Side-chain swaps in an antibody Fv against a Bradymonadales Rieske domain-containing protein

Target sequence: MAGPVVDAVRFVDVAGVDEVVEGEGKIVFVGARRLALFRDGEDVHCIENRCPHAGGFLGLGRVEGCQVRCPRHDWAFDFTTGDCLSDPRYDVRRYPVRVEGGRVLVGVAE

Starting Fv: VH: EVQLVESGGGLVQPGGSLRLSCAASGFTLDFEDIHWVRQAPGKGLEWVGLIKPFVEGTIYDPKFQDRATISADNSKNTAYLQMNSLRAEDTAVYYCARDYEDLLGYWGQGTLVTVSS VL: DIQMTQSPSSLSASVGDRVTITCRASRDILNFLNWYQQKPGKAPKVLIYYAKRLLEGVPSRFSGSGSGTDYTLTISSLQPEDFATYYCLQDYDSPYTFGQGTKVEIK

The site centres on target strand residues I27, F29, R33 and R34, the G31–A32 turn, and loops bearing R50, P52, F57 and R72, so it mixes positive charge with nonpolar patches. Binder residues carry H: or L: for the heavy or light chain, target residues have no prefix, and numbering is sequential along each chain. All structures and binding effects are computed, not measured. Each candidate is made from and compared with the working design, initially the starting Fv.

The first candidate is H:K52R + L:D91F. The lysine rests against P52, and the aspartate forms a salt bridge with R34. Predicted affinity is far lower, and no reliable binding geometry emerges. Losing the charge pair is a plausible cause, though the bulkier arginine may contribute.

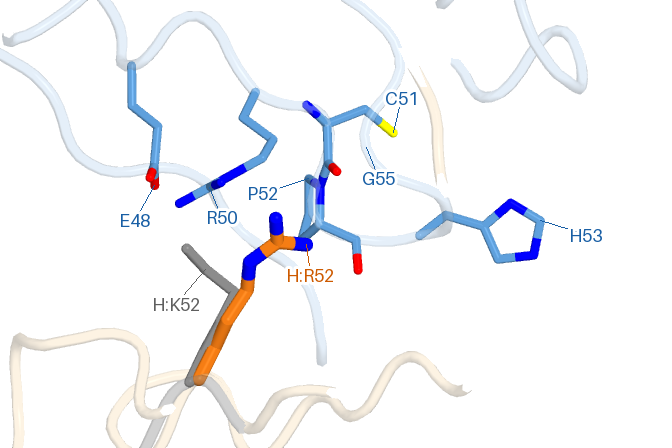
H:K52R overlaid on the working design's pose near P52 and H53, with the old side chain gray, the new one orange and target residues blue. In every panel, a dashed line is a polar contact in that particular model; a bond that most other predictions lack is treated as absent in the text.

In H:E101I + L:Y49T, the original glutamate lies against R33, their backbones hydrogen-bonded, while the framework tyrosine covers G31 and A32. The modelled interaction gets much weaker. The Fv cannot be placed with confidence; shorter, branched side chains may fit this edge poorly.

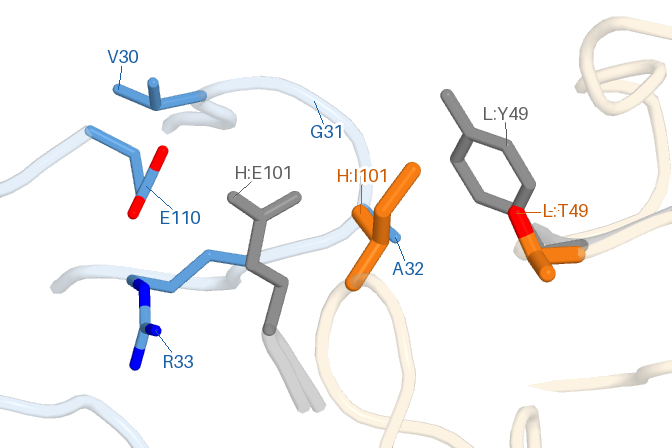
H:E101I + L:Y49T overlaid on the working design's pose beside G31, A32 and R33.

H:F54V + H:L103I + L:F32I + L:R53K alters residues touching, respectively, P4, A32, the I27/F29/R34/F57 cluster, and F29. Predicted affinity decreases. The new contacts are uncertain, but losing the broadly engaged L:F32 ring is a reasonable suspect.

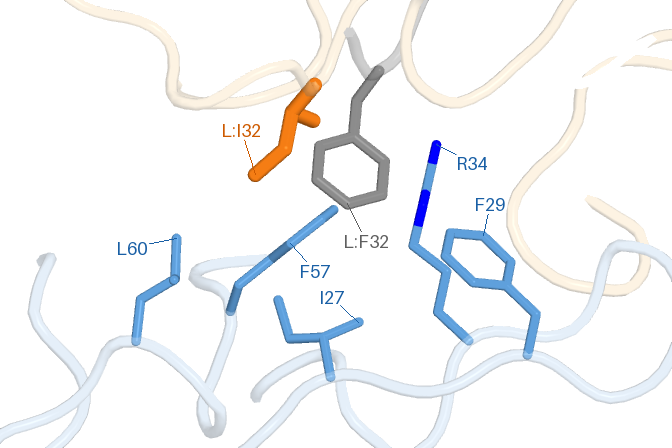
L:F32I among I27, F29, R34 and F57.

Next is H:F31R + H:D33W + H:V55P + L:Y92F. Beforehand, H:F31 contacts R93, H:D33 has no steady partner, H:V55 grazes R89 and D91, and L:Y92 meets F57. Predicted affinity increases greatly, and this becomes the working design. The Fv shifts: H:W33 lies against R50 and G55, H:P55 against P52 and Y90, and L:F92 against F57 and L60. H:K52 gains hydrogen bonds to the target backbone and H:E101 a salt bridge with R33. Added nonpolar packing probably outweighs placing H:R31 near the like-charged R93, although no swap can be credited alone.

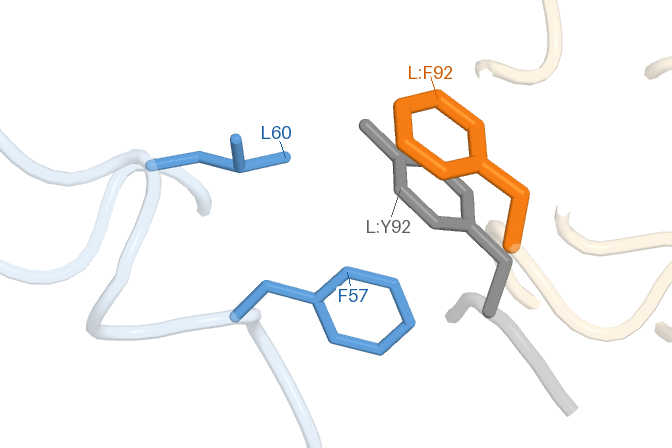
L:Y92F beside F57 and L60.

H:P55V + L:F32Y replaces the proline on P52 and Y90 and adds a hydroxyl to the ring touching I27, R34 and F57. The modelled interaction becomes far weaker. Valine contacts R89 and Y90, tyrosine loses I27, and H:W33 leaves G55. A looser loop or a polar group in a nonpolar niche could be responsible.

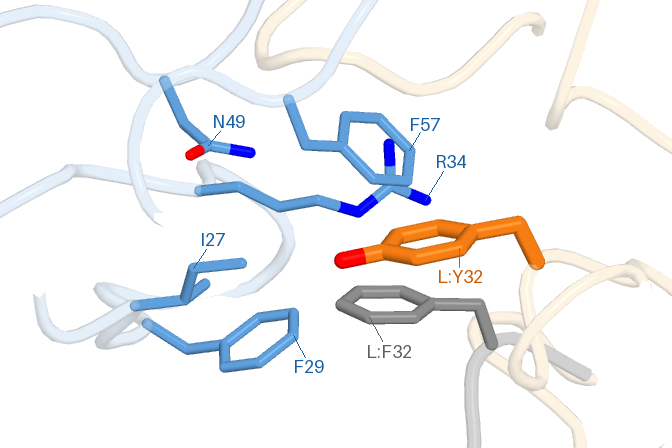
L:F32Y with I27, F29, R34 and F57.

H:D99P + L:Y49P changes an aspartate paired with R50 and a tyrosine that covers G31 and A32 and hydrogen-bonds to the G31 backbone. Predicted affinity decreases sharply, leaving no dependable pose. Proline cannot supply either polar interaction and may also distort the backbone.

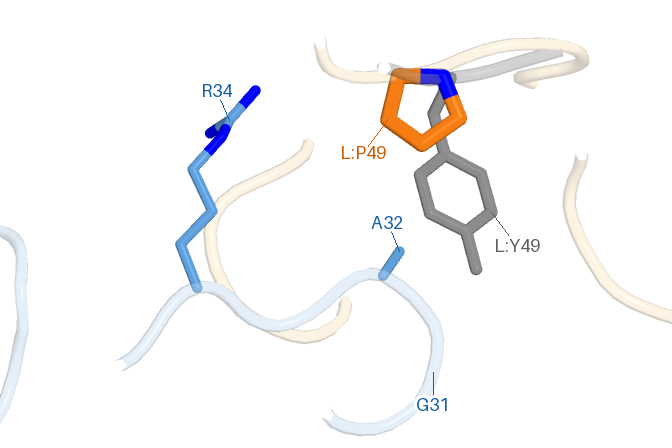
L:Y49P near G31, A32 and R34.

In L:L30Q + L:Y50N, the outgoing leucine only brushes L60, while the tyrosine leans on F29. Predicted affinity is much lower. Neither amide finds a steady partner, L:F92 leaves F57, and H:E101 and H:D102 lose their hydrogen bonds to the target backbone. These peripheral side chains may help hold the central contacts in register.

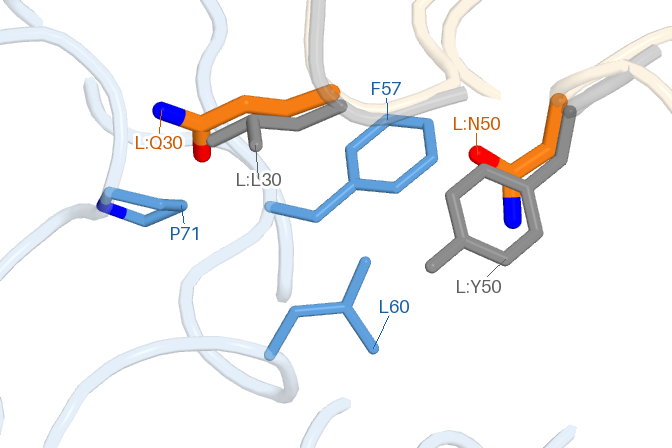
L:L30Q + L:Y50N near F57, L60 and P71, with the working design overlaid on the candidate's pose.

H:F54Y + L:L30K + L:F92Y + L:D93S affects, in order, packing with Y90, a glancing contact with L60, packing with F57 and L60, and a salt bridge with R72. The result is a much weaker modelled interaction. The Fv moves, both tyrosines merely skim the target, and the lysine and serine make no steady contact. Lost nonpolar packing and the missing charge pair probably both matter.

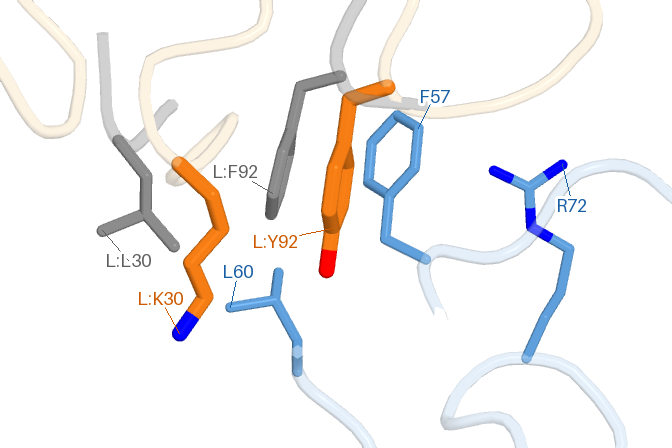
L:L30K + L:F92Y with F57, L60 and R72.

Another candidate combines H:F54H + H:Y100N + L:F92Y + L:Y96R. H:F54 touches Y90 and L:F92 spans F57 and L60, whereas neither original tyrosine has a steady contact. Predicted affinity decreases steeply. Histidine and asparagine are unengaged, L:Y92 keeps only F57, and L:R96 approaches R50. Charge repulsion may compound the reduced packing.

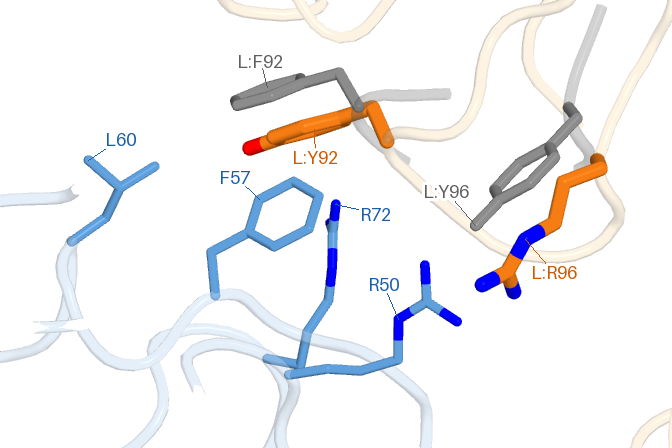
L:F92Y + L:Y96R near R50, F57 and L60.

H:D99I + H:E101N + L:Y49M + L:D91E exchanges the acids paired with R50, R33 and R34, respectively, and the ring over G31 and A32. Predicted affinity is far lower. No trustworthy pose is available, but removing negative charge from the third heavy-chain loop would be expected to hurt against these arginines.

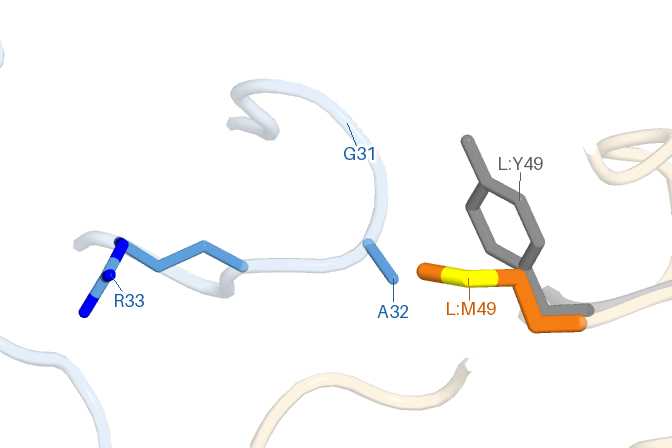
L:Y49M overlaid on the working design's pose by G31, A32 and R33.

L:Y49F + L:K52N removes the hydroxyl from the tyrosine hydrogen-bonded to G31 and replaces a lysine without steady target contact. The modelled interaction gets stronger, and both swaps enter the working design. L:F49 still covers G31 and A32, L:N52 has no steady partner, and H:R31 no longer sits close to R93. The hydrogen bond thus appears dispensable. Less positive charge near a basic site may help, but the contacts do not settle the cause.

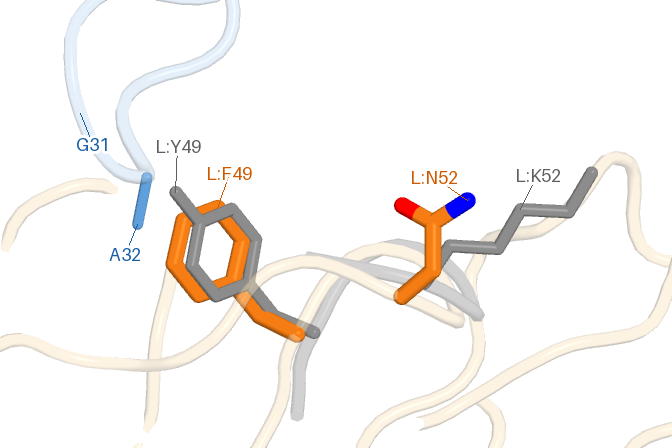
L:Y49F + L:K52N with G31 and A32.

H:W33F + L:F92Y varies the ring on R50 and G55 and the ring on F57 and L60. A large decrease in predicted affinity follows. In a shifted pose, H:F33 only grazes C51 and P52, L:Y92 loses L60, and H:K52 loses its hydrogen bond to P52. The larger indole probably fills its space better, and tyrosine at L:92 again fails to engage L60.

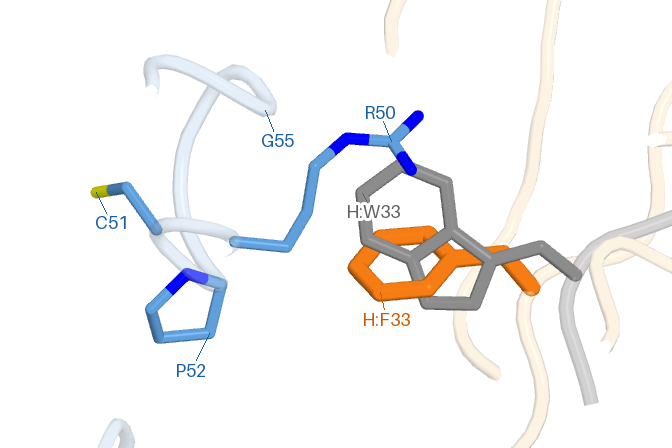
H:W33F beside R50, C51, P52 and G55.

In H:I59L + H:E101Y + L:R53H + L:D93P, the original residues contact A54, R33, F29 and R72, respectively, both acids forming salt bridges. The modelled interaction gets far weaker. Leucine moves to R72, tyrosine touches A32 and hydrogen-bonds to R33, histidine disengages, and proline scarcely reaches R72. Neutral contacts seem a poor substitute for the charge pairs.

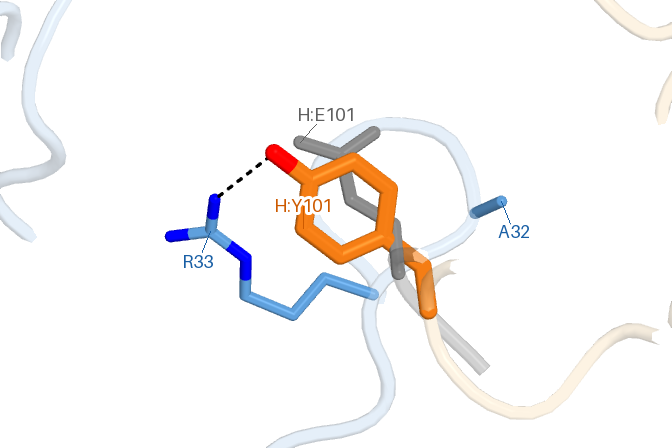
H:E101Y next to A32 and R33.

L:F32E + L:D91K replaces the ring amid I27, F29, R34 and F57 and reverses the charge paired with R34. Predicted affinity is much lower. The Fv shifts, and L:E32 forms salt bridges with R34 and R50, keeping F57 but losing I27 and F29. L:K91 makes a backbone hydrogen bond to R50 but brings positive charge close to it, while H:D99 loses its bridge there. The new charge pairs apparently cannot offset these costs.

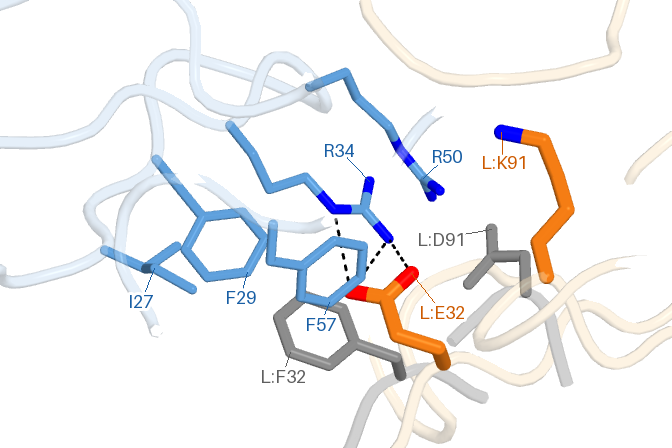
L:F32E + L:D91K among I27, F29, R34, R50 and F57.

H:W33F + H:E101Q + H:D102Y + L:L30I involves the indole on R50 and G55, the glutamate on R33, an aspartate engaging R34 and R50, and the leucine on L60. Predicted affinity decreases greatly. The binding geometry is unresolved; a smaller ring and the loss of both acids plausibly undermine the hold on the arginines.

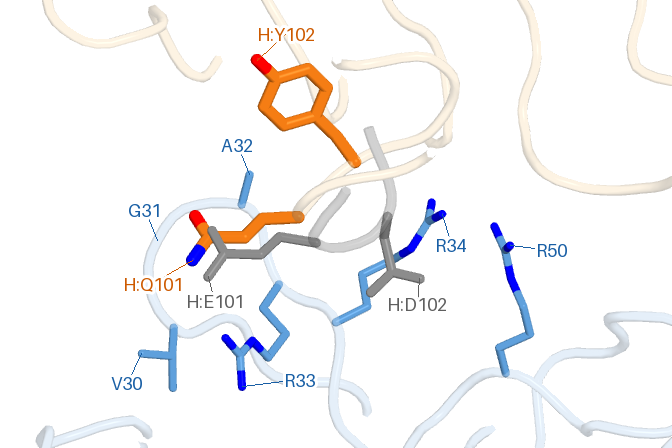
H:E101Q + H:D102Y near R33, R34 and R50.

The best design overall carries H:F31R + H:D33W + H:V55P + L:Y49F + L:K52N + L:Y92F. Its predicted affinity is far higher than that of the starting Fv, and its interface is modelled with confidence.

Final Fv: VH: EVQLVESGGGLVQPGGSLRLSCAASGFTLDREWIHWVRQAPGKGLEWVGLIKPFPEGTIYDPKFQDRATISADNSKNTAYLQMNSLRAEDTAVYYCARDYEDLLGYWGQGTLVTVSS VL: DIQMTQSPSSLSASVGDRVTITCRASRDILNFLNWYQQKPGKAPKVLIFYANRLLEGVPSRFSGSGSGTDYTLTISSLQPEDFATYYCLQDFDSPYTFGQGTKVEIK

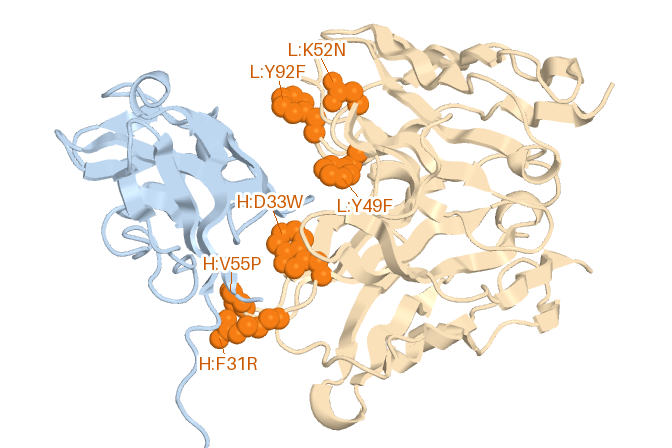
The final complex, with the target pale blue, the binder pale orange and side chains that differ from the start as orange spheres.

The predictions favor a binder that meets the target's arginines with acids: H:D99 and H:D102 at R50, H:E101 at R33, L:D91 at R34 and L:D93 at R72. Hydrogen bonds to the target backbone from H:K52, H:E101 and H:D102 accompany these pairs. Around them, the favored side chains are a large indole at H:33 against R50 and G55, proline at H:55 beside Y90, and phenylalanine at L:32 in the I27/F29/F57 patch, at L:92 across F57 and L60, and at L:49 over G31 and A32. L:Y50 and L:R53 on F29 and L:L30 on L60 complete the rim.

Because every candidate combines swaps, these preferences are inferences. The predictions argue against removing the paired acids, adding positive charge near R50, shrinking H:W33, replacing the rings at L:32, L:49 or L:50 with nonaromatic side chains, and adding hydroxyls at L:32 or L:92.